# Fitting a nanobody to the helix ends of a HIT domain protein

How do you grip a surface that is both greasy and charged? At this site on a HIT domain-containing protein, two helices give way to loops, setting small hydrophobic side chains beside lysines, a glutamate and exposed backbone. Any polar group a binder covers here gives up water and needs a partner in return.

The target sequence: METFRLDERLARDSVLVTRLGLCELRLQNDNRWPWLLLVPQRDGVSELFDLTPLDQAVLTFETNLVASALKEITGATKINVGALGNIVRQLHVHIIARNEGDTCWPGPIWGHGTAVPYAVGEKESLMKKISGAL

The starting nanobody: QVQLQESGGGLVQAGGSLRLSCAASGTISKFLEIGWYRQAPGKERELVAGIFRGGSTEYADSVKSRFTISRDNAKNTVYLQMNSLKPEDTAVYYCAAERTIREPFGYWGQGTQVTVSS

Predicted complex (target, then binder):
């Protein structure tokens, strides 16, 4: 049995919205974009191909479930999906709602500027709405 | 264009029950949240109960255990069962909906009066 442990930087910089079958769904603490993370609850996984084929299929399903819900509730122009991992090596998939004219549009958000944390209460309100949409 | 129409309000004695209905002209399963707000004279509108797209619910503390929200997606209707009514529940009750987080509560019905006499 694998013992899952969330990377301390993911724990520091995001908050748990809810747990799905495979992933923790987390909200990145940066109010510039509606920015979610999916973290497969599997120890020792850094790359997509480290997951079993079954878990890869489940990750795809959960990514689409969350991305479509996020697009609907935000009215986003597009959803950006990506996995980088150059700094935080634990596998985590970014799901970001993008609108024309948002910060750094049309460029990718990774590495842009400095995070702007959610105000008190704002984060909790958004988390409730995200989990309520699932 | 979604329209919301409330029904079921009226006069009731304290301790009684009423069931409010909100009929929508569009597909309610697409809304992030649909539910009920109320406004008593001289007070701000307050959330009473809401049901989210995913099926979870929320309630104002003052109505927990006494009120139940439910929905019927096939009929595009949301219901509020109000039990053990108190004079403090007297208000105009509005059906309200939020489609996206960018336009909070962008859709409102005209309201239905609920009056609870002692």
């Amino acid at each position: 049995m694998e013992t899952f442990r969330l990377d301390e930087r993911l724990a520091r910089d995001s908050v748990l919205v809810t747990r799905l079958g495979l992933c923790e769904l987390r909200l990145q603490n940066d109010n510039r974009w509606p920015w979610l993370l999916l973290v497969p609850q599997r120890d020792g996984v850094s790359e997509l191909f480290d997951l079993t084929p079954l878990d890869q299929a489940v990750l795809t399903f959960e990514t689409n479930l969350v991305a479509s819900a996020l697009k609907e509730i935000t009215g986003a122009t597009k959803i950006n999906v990506g996995a980088l991992g150059n700094i935080v090596r634990q596998l985590h998939v970014h799901i970001i709602a993008r609108n024309e004219g948002d910060t750094c549009w049309p460029g990718p958000i990774w590495g842009h500027g400095t995070a702007v944390p959610y105000a008190v209460g704002e984060k909790e309100s958004l988390m409730k709405k995200i989990s309520g949409a699932l | 264009q979604v329209q919301l129409q409330e029904s079921g309000g009226g006069l009731v004695q304290a301790g009684g029950s009423l069931r409010l209905s909100c009929a929508a002209s569009g597909t309610i399963s697409k809304f992030l949240e649909i539910g009920w707000y109320r406004q008593a004279p001289g007070k701000e509108r307050e959330l009473v109960a809401g049901i989210f797209r995913g099926g979870s619910t929320e309630y104002a503390d003052s109505v927990k255990s006494r009120f139940t929200i439910s929905r019927d997606n096939a009929k595009n209707t949301v219901y509020l069962q109000m039990n053990s009514l108190k004079p403090e529940d007297t208000a105009v009750y509005y059906c309200a909906a939020e489609r996206t987080i960018r336009e909070p509560f962008g859709y409102w019905g005209q309201g239905t009066q609920v009056t609870v006499s002692s």

Numbering runs sequentially along each chain, with no antibody scheme. Every structure and outcome here is computed, and none rests on a binding measurement.

Each trial mutates the nanobody's binding loops (CDR1, CDR2 and CDR3) and is judged against the incumbent, the best design so far. Mutations carry forward only if they beat it.

## F52Q + S56G

Does F52Q + S56G leave binding unchanged? Prediction: no, binding drops sharply.

In CDR2, Phe52 rests against target Lys128 and Gly132, while Ser56 only grazes Gly132. The variant has no reliable docked position. A polar glutamine may cover this patch poorly, and the new glycine could loosen the loop.

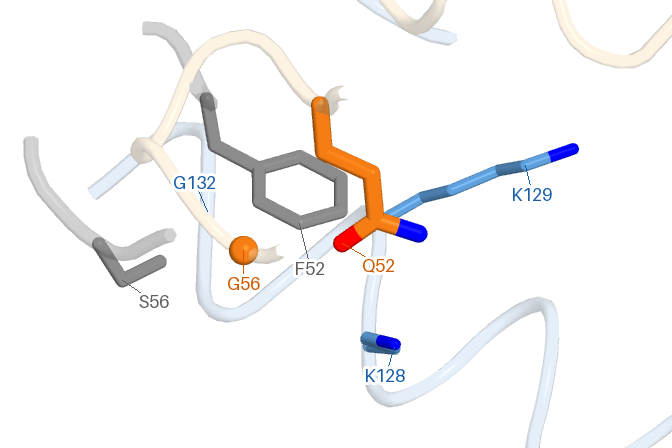
F52Q + S56G near target Lys128, Lys129 and Gly132, with old side chains gray, new ones orange and target residues blue. In every panel, a dashed line is a polar contact in that particular model; the text follows the consensus of the predictions, so the two can differ.

## R53P + I101L

Would the nanobody bind better or worse after R53P + I101L? Prediction: worse.

CDR2's Arg53 forms a salt bridge with target Glu72 and hydrogen-bonds to the backbone of Gly132 and Ala133. CDR3's Ile101 bonds backbone to backbone with target Ile73 and touches Thr74 and Lys129. The variant's placement is uncertain, perhaps because proline restricts the loop and lacks a backbone NH.

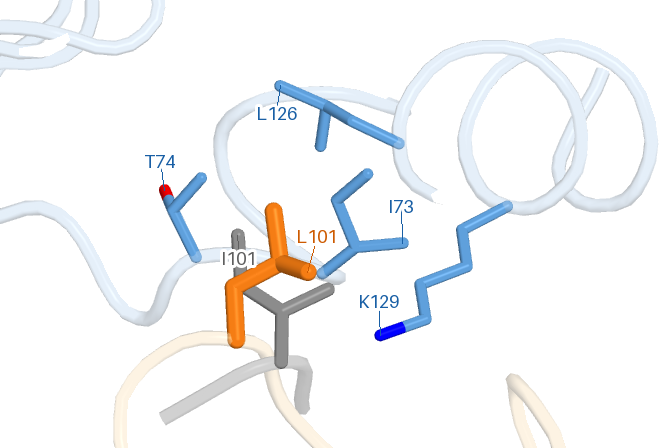
I101L beside target Ile73, Thr74, Leu126 and Lys129.

## G54L + E98Y

Gain, loss or no change from G54L + E98Y? Prediction: a large loss.

Gly54 in CDR2 makes a backbone hydrogen bond with target Gly132, and Glu98 in CDR3 pairs with target Lys129. No convincing complex emerges. Tyrosine cannot supply the negative charge, and leucine may strain a turn suited to glycine.

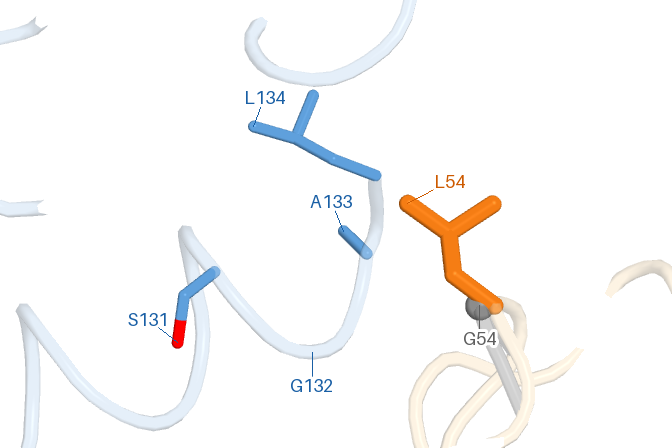
G54L laid onto the incumbent's pose, near target Ser131, Gly132, Ala133 and Leu134.

## R53S + T100L

Does R53S + T100L improve recognition of the target? Prediction: no, recognition worsens greatly.

Serine has little of Arg53's reach toward target Glu72 and Ala133, and leucine adds bulk where CDR3's Thr100 meets target Ile73. With no dependable model of the complex, either could be responsible.

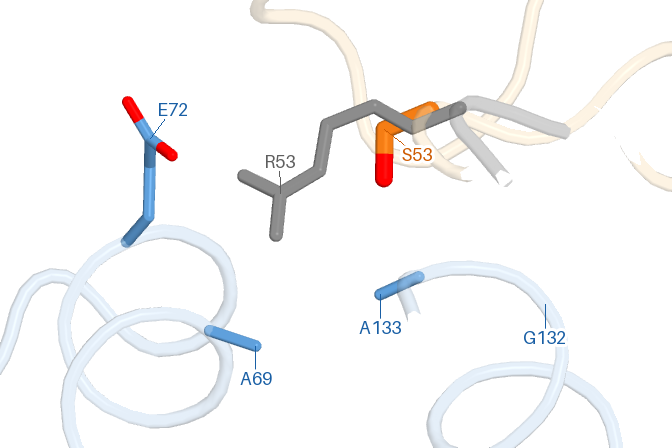
R53S with target Ala69, Glu72, Gly132 and Ala133.

## F52K + G54K

Is binding unchanged by F52K + G54K? Prediction: no, it falls steeply.

Both binder residues contact target Gly132, and Phe52 also leans on Lys128. The variant finds no clear way to dock. Added positive charge near target Lys128 and Lys129 is plausibly repulsive, and the loop loses a glycine too.

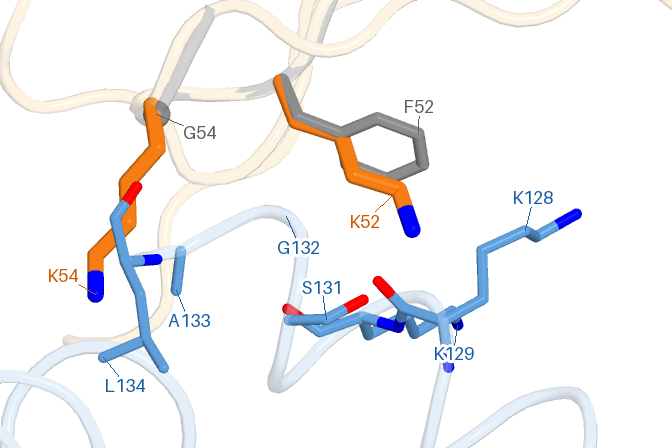
F52K + G54K laid onto the incumbent's pose, near target Lys128, Lys129 and Ser131 through Leu134.

## L32E + F52S + E58Q

Better or worse binding after L32E + F52S + E58Q? Prediction: much worse.

CDR1's Leu32 nestles against target Ile73, Lys129 and Ala133, and CDR2's Glu58 forms a salt bridge with target Lys128. The mutations put charge on a greasy spot, remove the Phe52 ring and neutralize Glu58. Any of these might explain why no trustworthy pose remains.

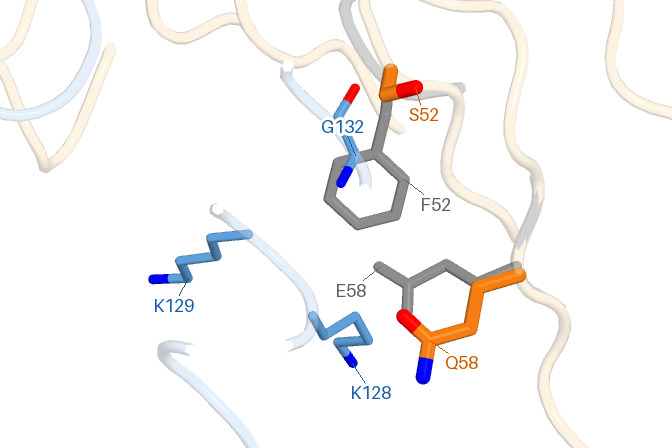
E58Q and F52S laid onto the incumbent's pose, near target Lys128, Lys129 and Gly132.

## R53M + E98M + G106A

Gain, loss or no change from R53M + E98M + G106A? Prediction: a heavy loss.

The methionines remove the binder's charged partners for target Glu72 and Lys129. Gly106 in CDR3 has no lasting target contact, though alanine could alter the loop's shape. The variant cannot be placed with confidence, and the causes are entangled.

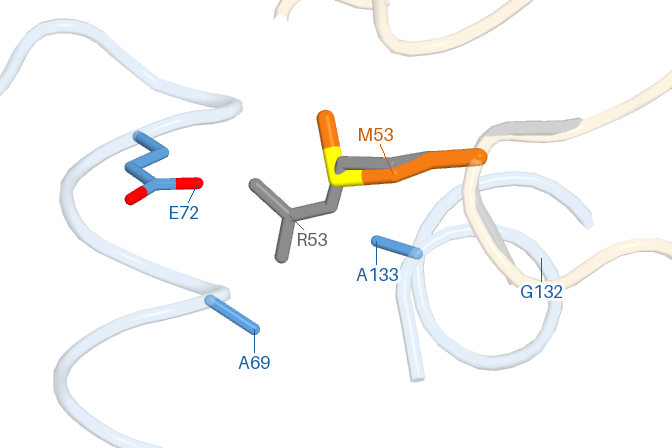
R53M laid onto the incumbent's pose, near target Ala69, Glu72, Gly132 and Ala133.

## R53M + R102K

Does R53M + R102K improve recognition? Prediction: yes, recognition improves.

Met53 trades arginine's salt bridge for packing against target Ala69, Glu72, Ile73 and Ala133. The binder's Arg99 takes over the pairing with Glu72, while its Leu32 loses touch with Ala133. In CDR3, Arg102 hydrogen-bonds to the backbone of target Thr74 and Gly75; Lys102 retains the Thr74 bond.

Methionine seems to suit this partly hydrophobic surface, though neither mutation is tested alone. Its presence here also shifts suspicion in the previous trial toward E98M or G106A. This design becomes the incumbent.

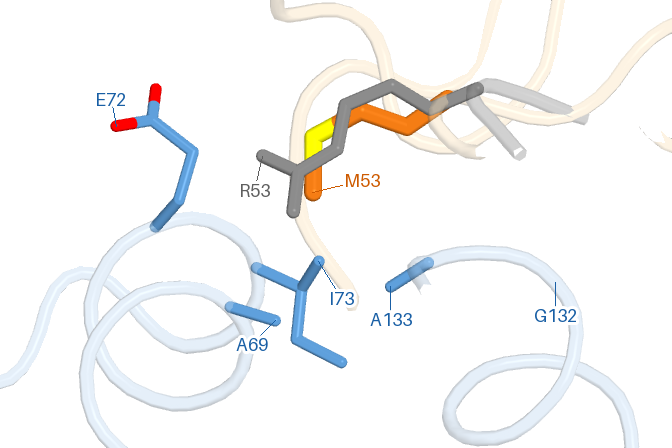
R53M among target Ala69, Glu72, Ile73, Gly132 and Ala133.

## M53P + E98L + I101L

Does M53P + E98L + I101L leave binding as it is? Prediction: no, it goes far down.

Proline lacks Met53's reach, and Leu98 cannot pair with target Lys129. Leu101 moves the branch of a side chain fitted against target Thr74, Leu126 and Lys129. No credible pose is left to show which matters most.

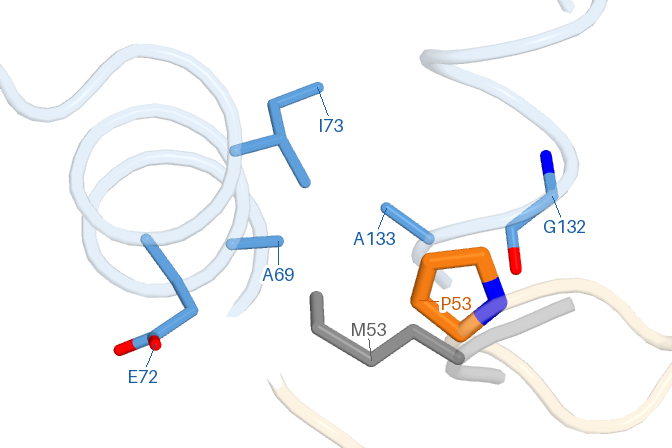
M53P laid onto the incumbent's pose, near target Ala69, Glu72, Ile73, Gly132 and Ala133.

## L32P + F52Y + E98K

Would binding be better or worse after L32P + F52Y + E98K? Prediction: far worse.

Proline constrains CDR1 where Leu32 meets target Ile73 and Lys129, and tyrosine adds a hydroxyl to the ring by target Lys128. Docking becomes unreliable. The charge reversal is a natural suspect, since Lys98 replaces attraction to target Lys129 with likely repulsion.

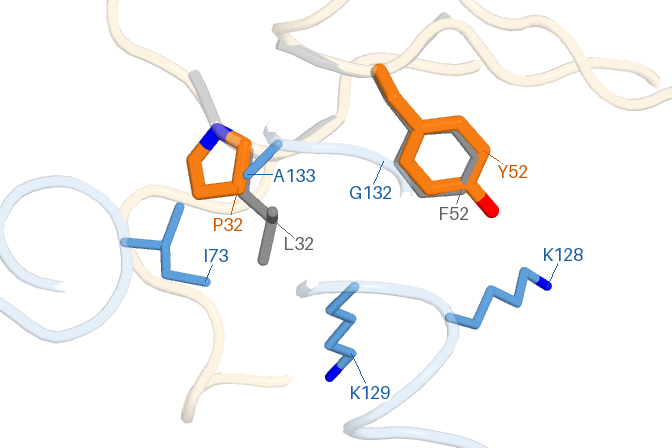
F52Y and L32P laid onto the incumbent's pose, near target Ile73, Lys128, Lys129, Gly132 and Ala133.

## L32F + T100S + I101R

Gain, loss or no change from L32F + T100S + I101R? Prediction: a large loss.

All three original residues contact target Ile73, and the variant's binding mode is unresolved. Phenylalanine may crowd the spot, serine sheds a methyl group, and arginine brings positive charge toward target Leu126 and Lys129.

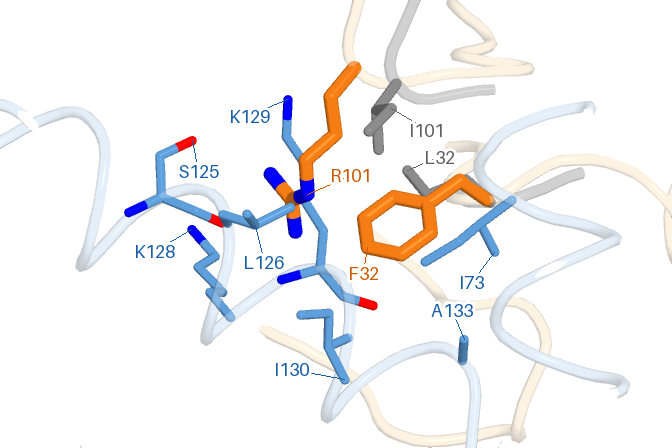
I101R and L32F laid onto the incumbent's pose, near target Ile73, Ser125, Leu126, Lys128, Lys129, Ile130 and Ala133.

## L32I + F52M + T100N

Does L32I + F52M + T100N improve recognition? Prediction: yes, it does.

Ile32 keeps leucine's contacts with target Ile73 and Lys129. Met52 still covers target Lys128 and Gly132, so an aromatic ring appears unnecessary. Asn100 gives up threonine's packing against Ile73 and merely brushes target Glu72 through Gly75.

The binder's Lys102 gains a hydrogen bond to target Asn99 and loses the one to Thr74. Met53 leaves target Ala69, and Ile101 leaves target Lys129. These shifts do not clearly explain the gain, and all three mutations pass together into the new incumbent.

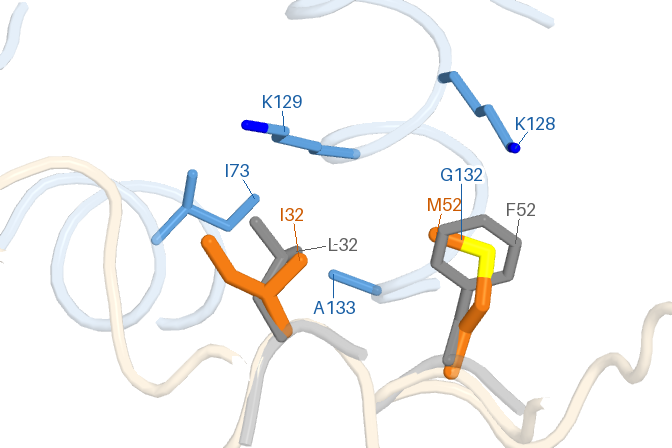
L32I and F52M with target Ile73, Lys128, Lys129, Gly132 and Ala133.

## K30R + G54T

Does K30R + G54T leave binding unchanged? Prediction: no, it declines sharply.

CDR1's Lys30 lies against target Glu72, and arginine preserves its charge. Threonine is the more drastic change, adding a branched side chain where Gly54 bonds to target Gly132. That may be why the variant lacks a well-defined pose, though K30R is not cleared.

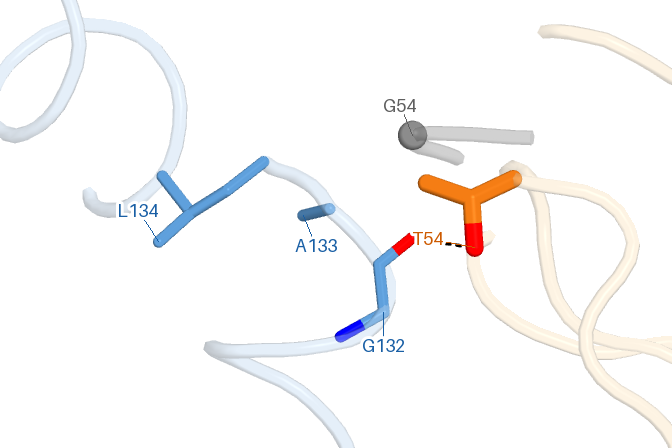
G54T beside target Gly132, Ala133 and Leu134.

## M52E + K102L

Better or worse after M52E + K102L? Prediction: binding is much worse.

Leucine cannot reproduce Lys102's side-chain hydrogen bonding around target Gly75 and Asn99. Glutamate might attract target Lys128, but it brings charge onto the patch by Gly132 that Met52 covers. The modelled complex is too uncertain to separate these effects.

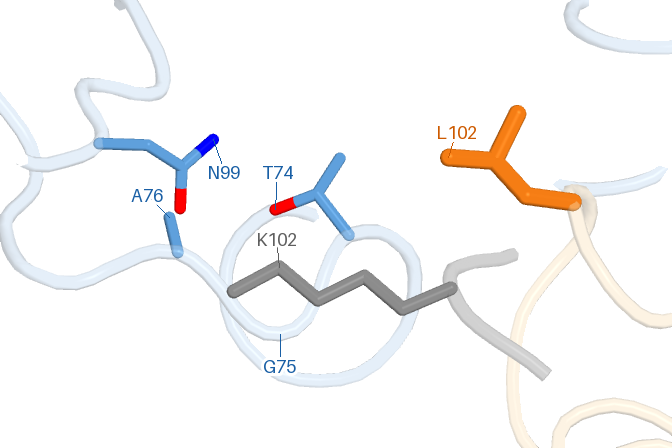
K102L laid onto the incumbent's pose, near target Thr74, Gly75, Ala76 and Asn99.

## G54L + I101L

Gain, loss or no change from G54L + I101L? Prediction: a loss.

Both positions keep their backbone hydrogen bonds. Leu54 adds contact with target Ala133 and Leu134, while Leu101 holds Thr74 but no longer packs against Ile73. The binder's Met53 picks up Ile73, and its Arg99 loses the salt bridge to Glu72. The added hydrophobic contact apparently fails to compensate.

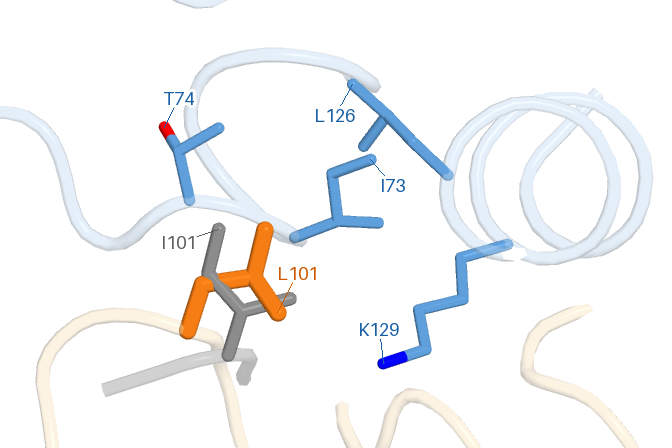
I101L with target Ile73, Thr74, Leu126 and Lys129.

## G54A + G55P

Does G54A + G55P improve recognition? Prediction: no, recognition worsens.

Ala54 retains the backbone bond to target Gly132 and reaches Ala133 and Leu134. Pro55 loses glycine's faint touch on Gly132, and the binder's Met52 slips off target Lys128. Replacing both glycines may leave CDR2 less able to follow the surface.

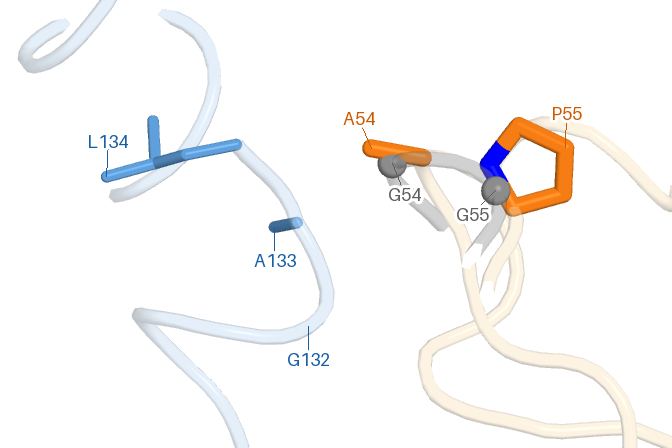
G54A + G55P beside target Gly132, Ala133 and Leu134.

## M53P + N100T

Is binding unchanged by M53P + N100T? Prediction: no, it drops steeply.

In the incumbent, Met53 touches target Glu72 and Ala133 and shares a backbone hydrogen bond with Gly132. Asn100 only skims the target. No reliable complex forms in the model. Since threonine restores the starting residue, proline is the likelier cause.

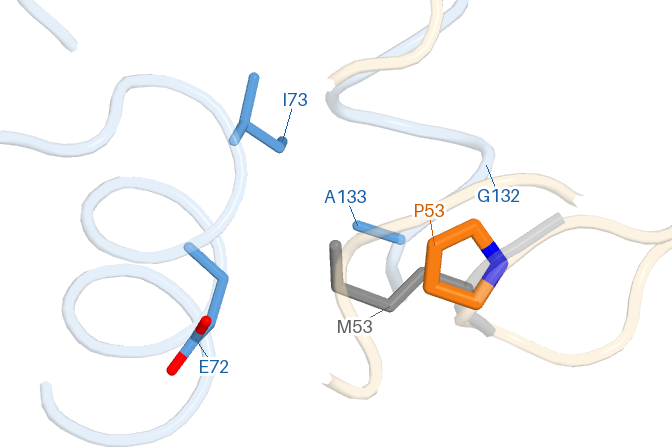
M53P laid onto the incumbent's pose, near target Glu72, Ile73, Gly132 and Ala133.

## What this target wants

The best design carries L32I + F52M + R53M + T100N + R102K. It is predicted to bind far better than the start, with moderate confidence in its interface.

Its sequence: QVQLQESGGGLVQAGGSLRLSCAASGTISKFIEIGWYRQAPGKERELVAGIMMGGSTEYADSVKSRFTISRDNAKNTVYLQMNSLKPEDTAVYYCAAERNIKEPFGYWGQGTQVTVSS

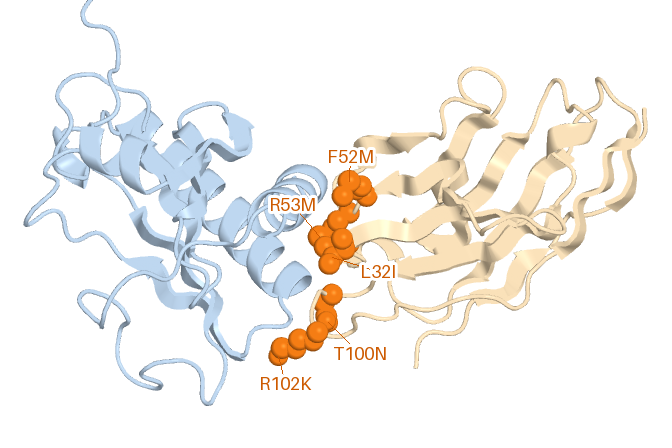
The final complex, with the target pale blue, the nanobody pale orange and side chains that differ from the start as orange spheres.

The predictions favor medium-sized nonpolar side chains: Ile32 against target Ile73 and Lys129, Met52 over Lys128 and Gly132, Met53 by Glu72 and Ala133, and Ile101 against Ile73 and Thr74. Backbone hydrogen bonds anchor this arrangement, from Met53 and Gly54 to target Gly132 and from Ile101 to target Ile73.

Around it, they favor complementary polar groups. The binder's Glu58 and Glu98 pair with target Lys128 and Lys129, its Arg99 and Lys30 meet Glu72, and its Lys102 hydrogen-bonds to Gly75 and Asn99. Position 100 needs little contact and accepts asparagine.

The changes to avoid are proline at 53, any replacement for Gly54 or Glu98, and polar or charged residues at 32 and 52. Each appears only in variants predicted to bind worse, but always alongside other mutations, so these are patterns rather than isolated effects.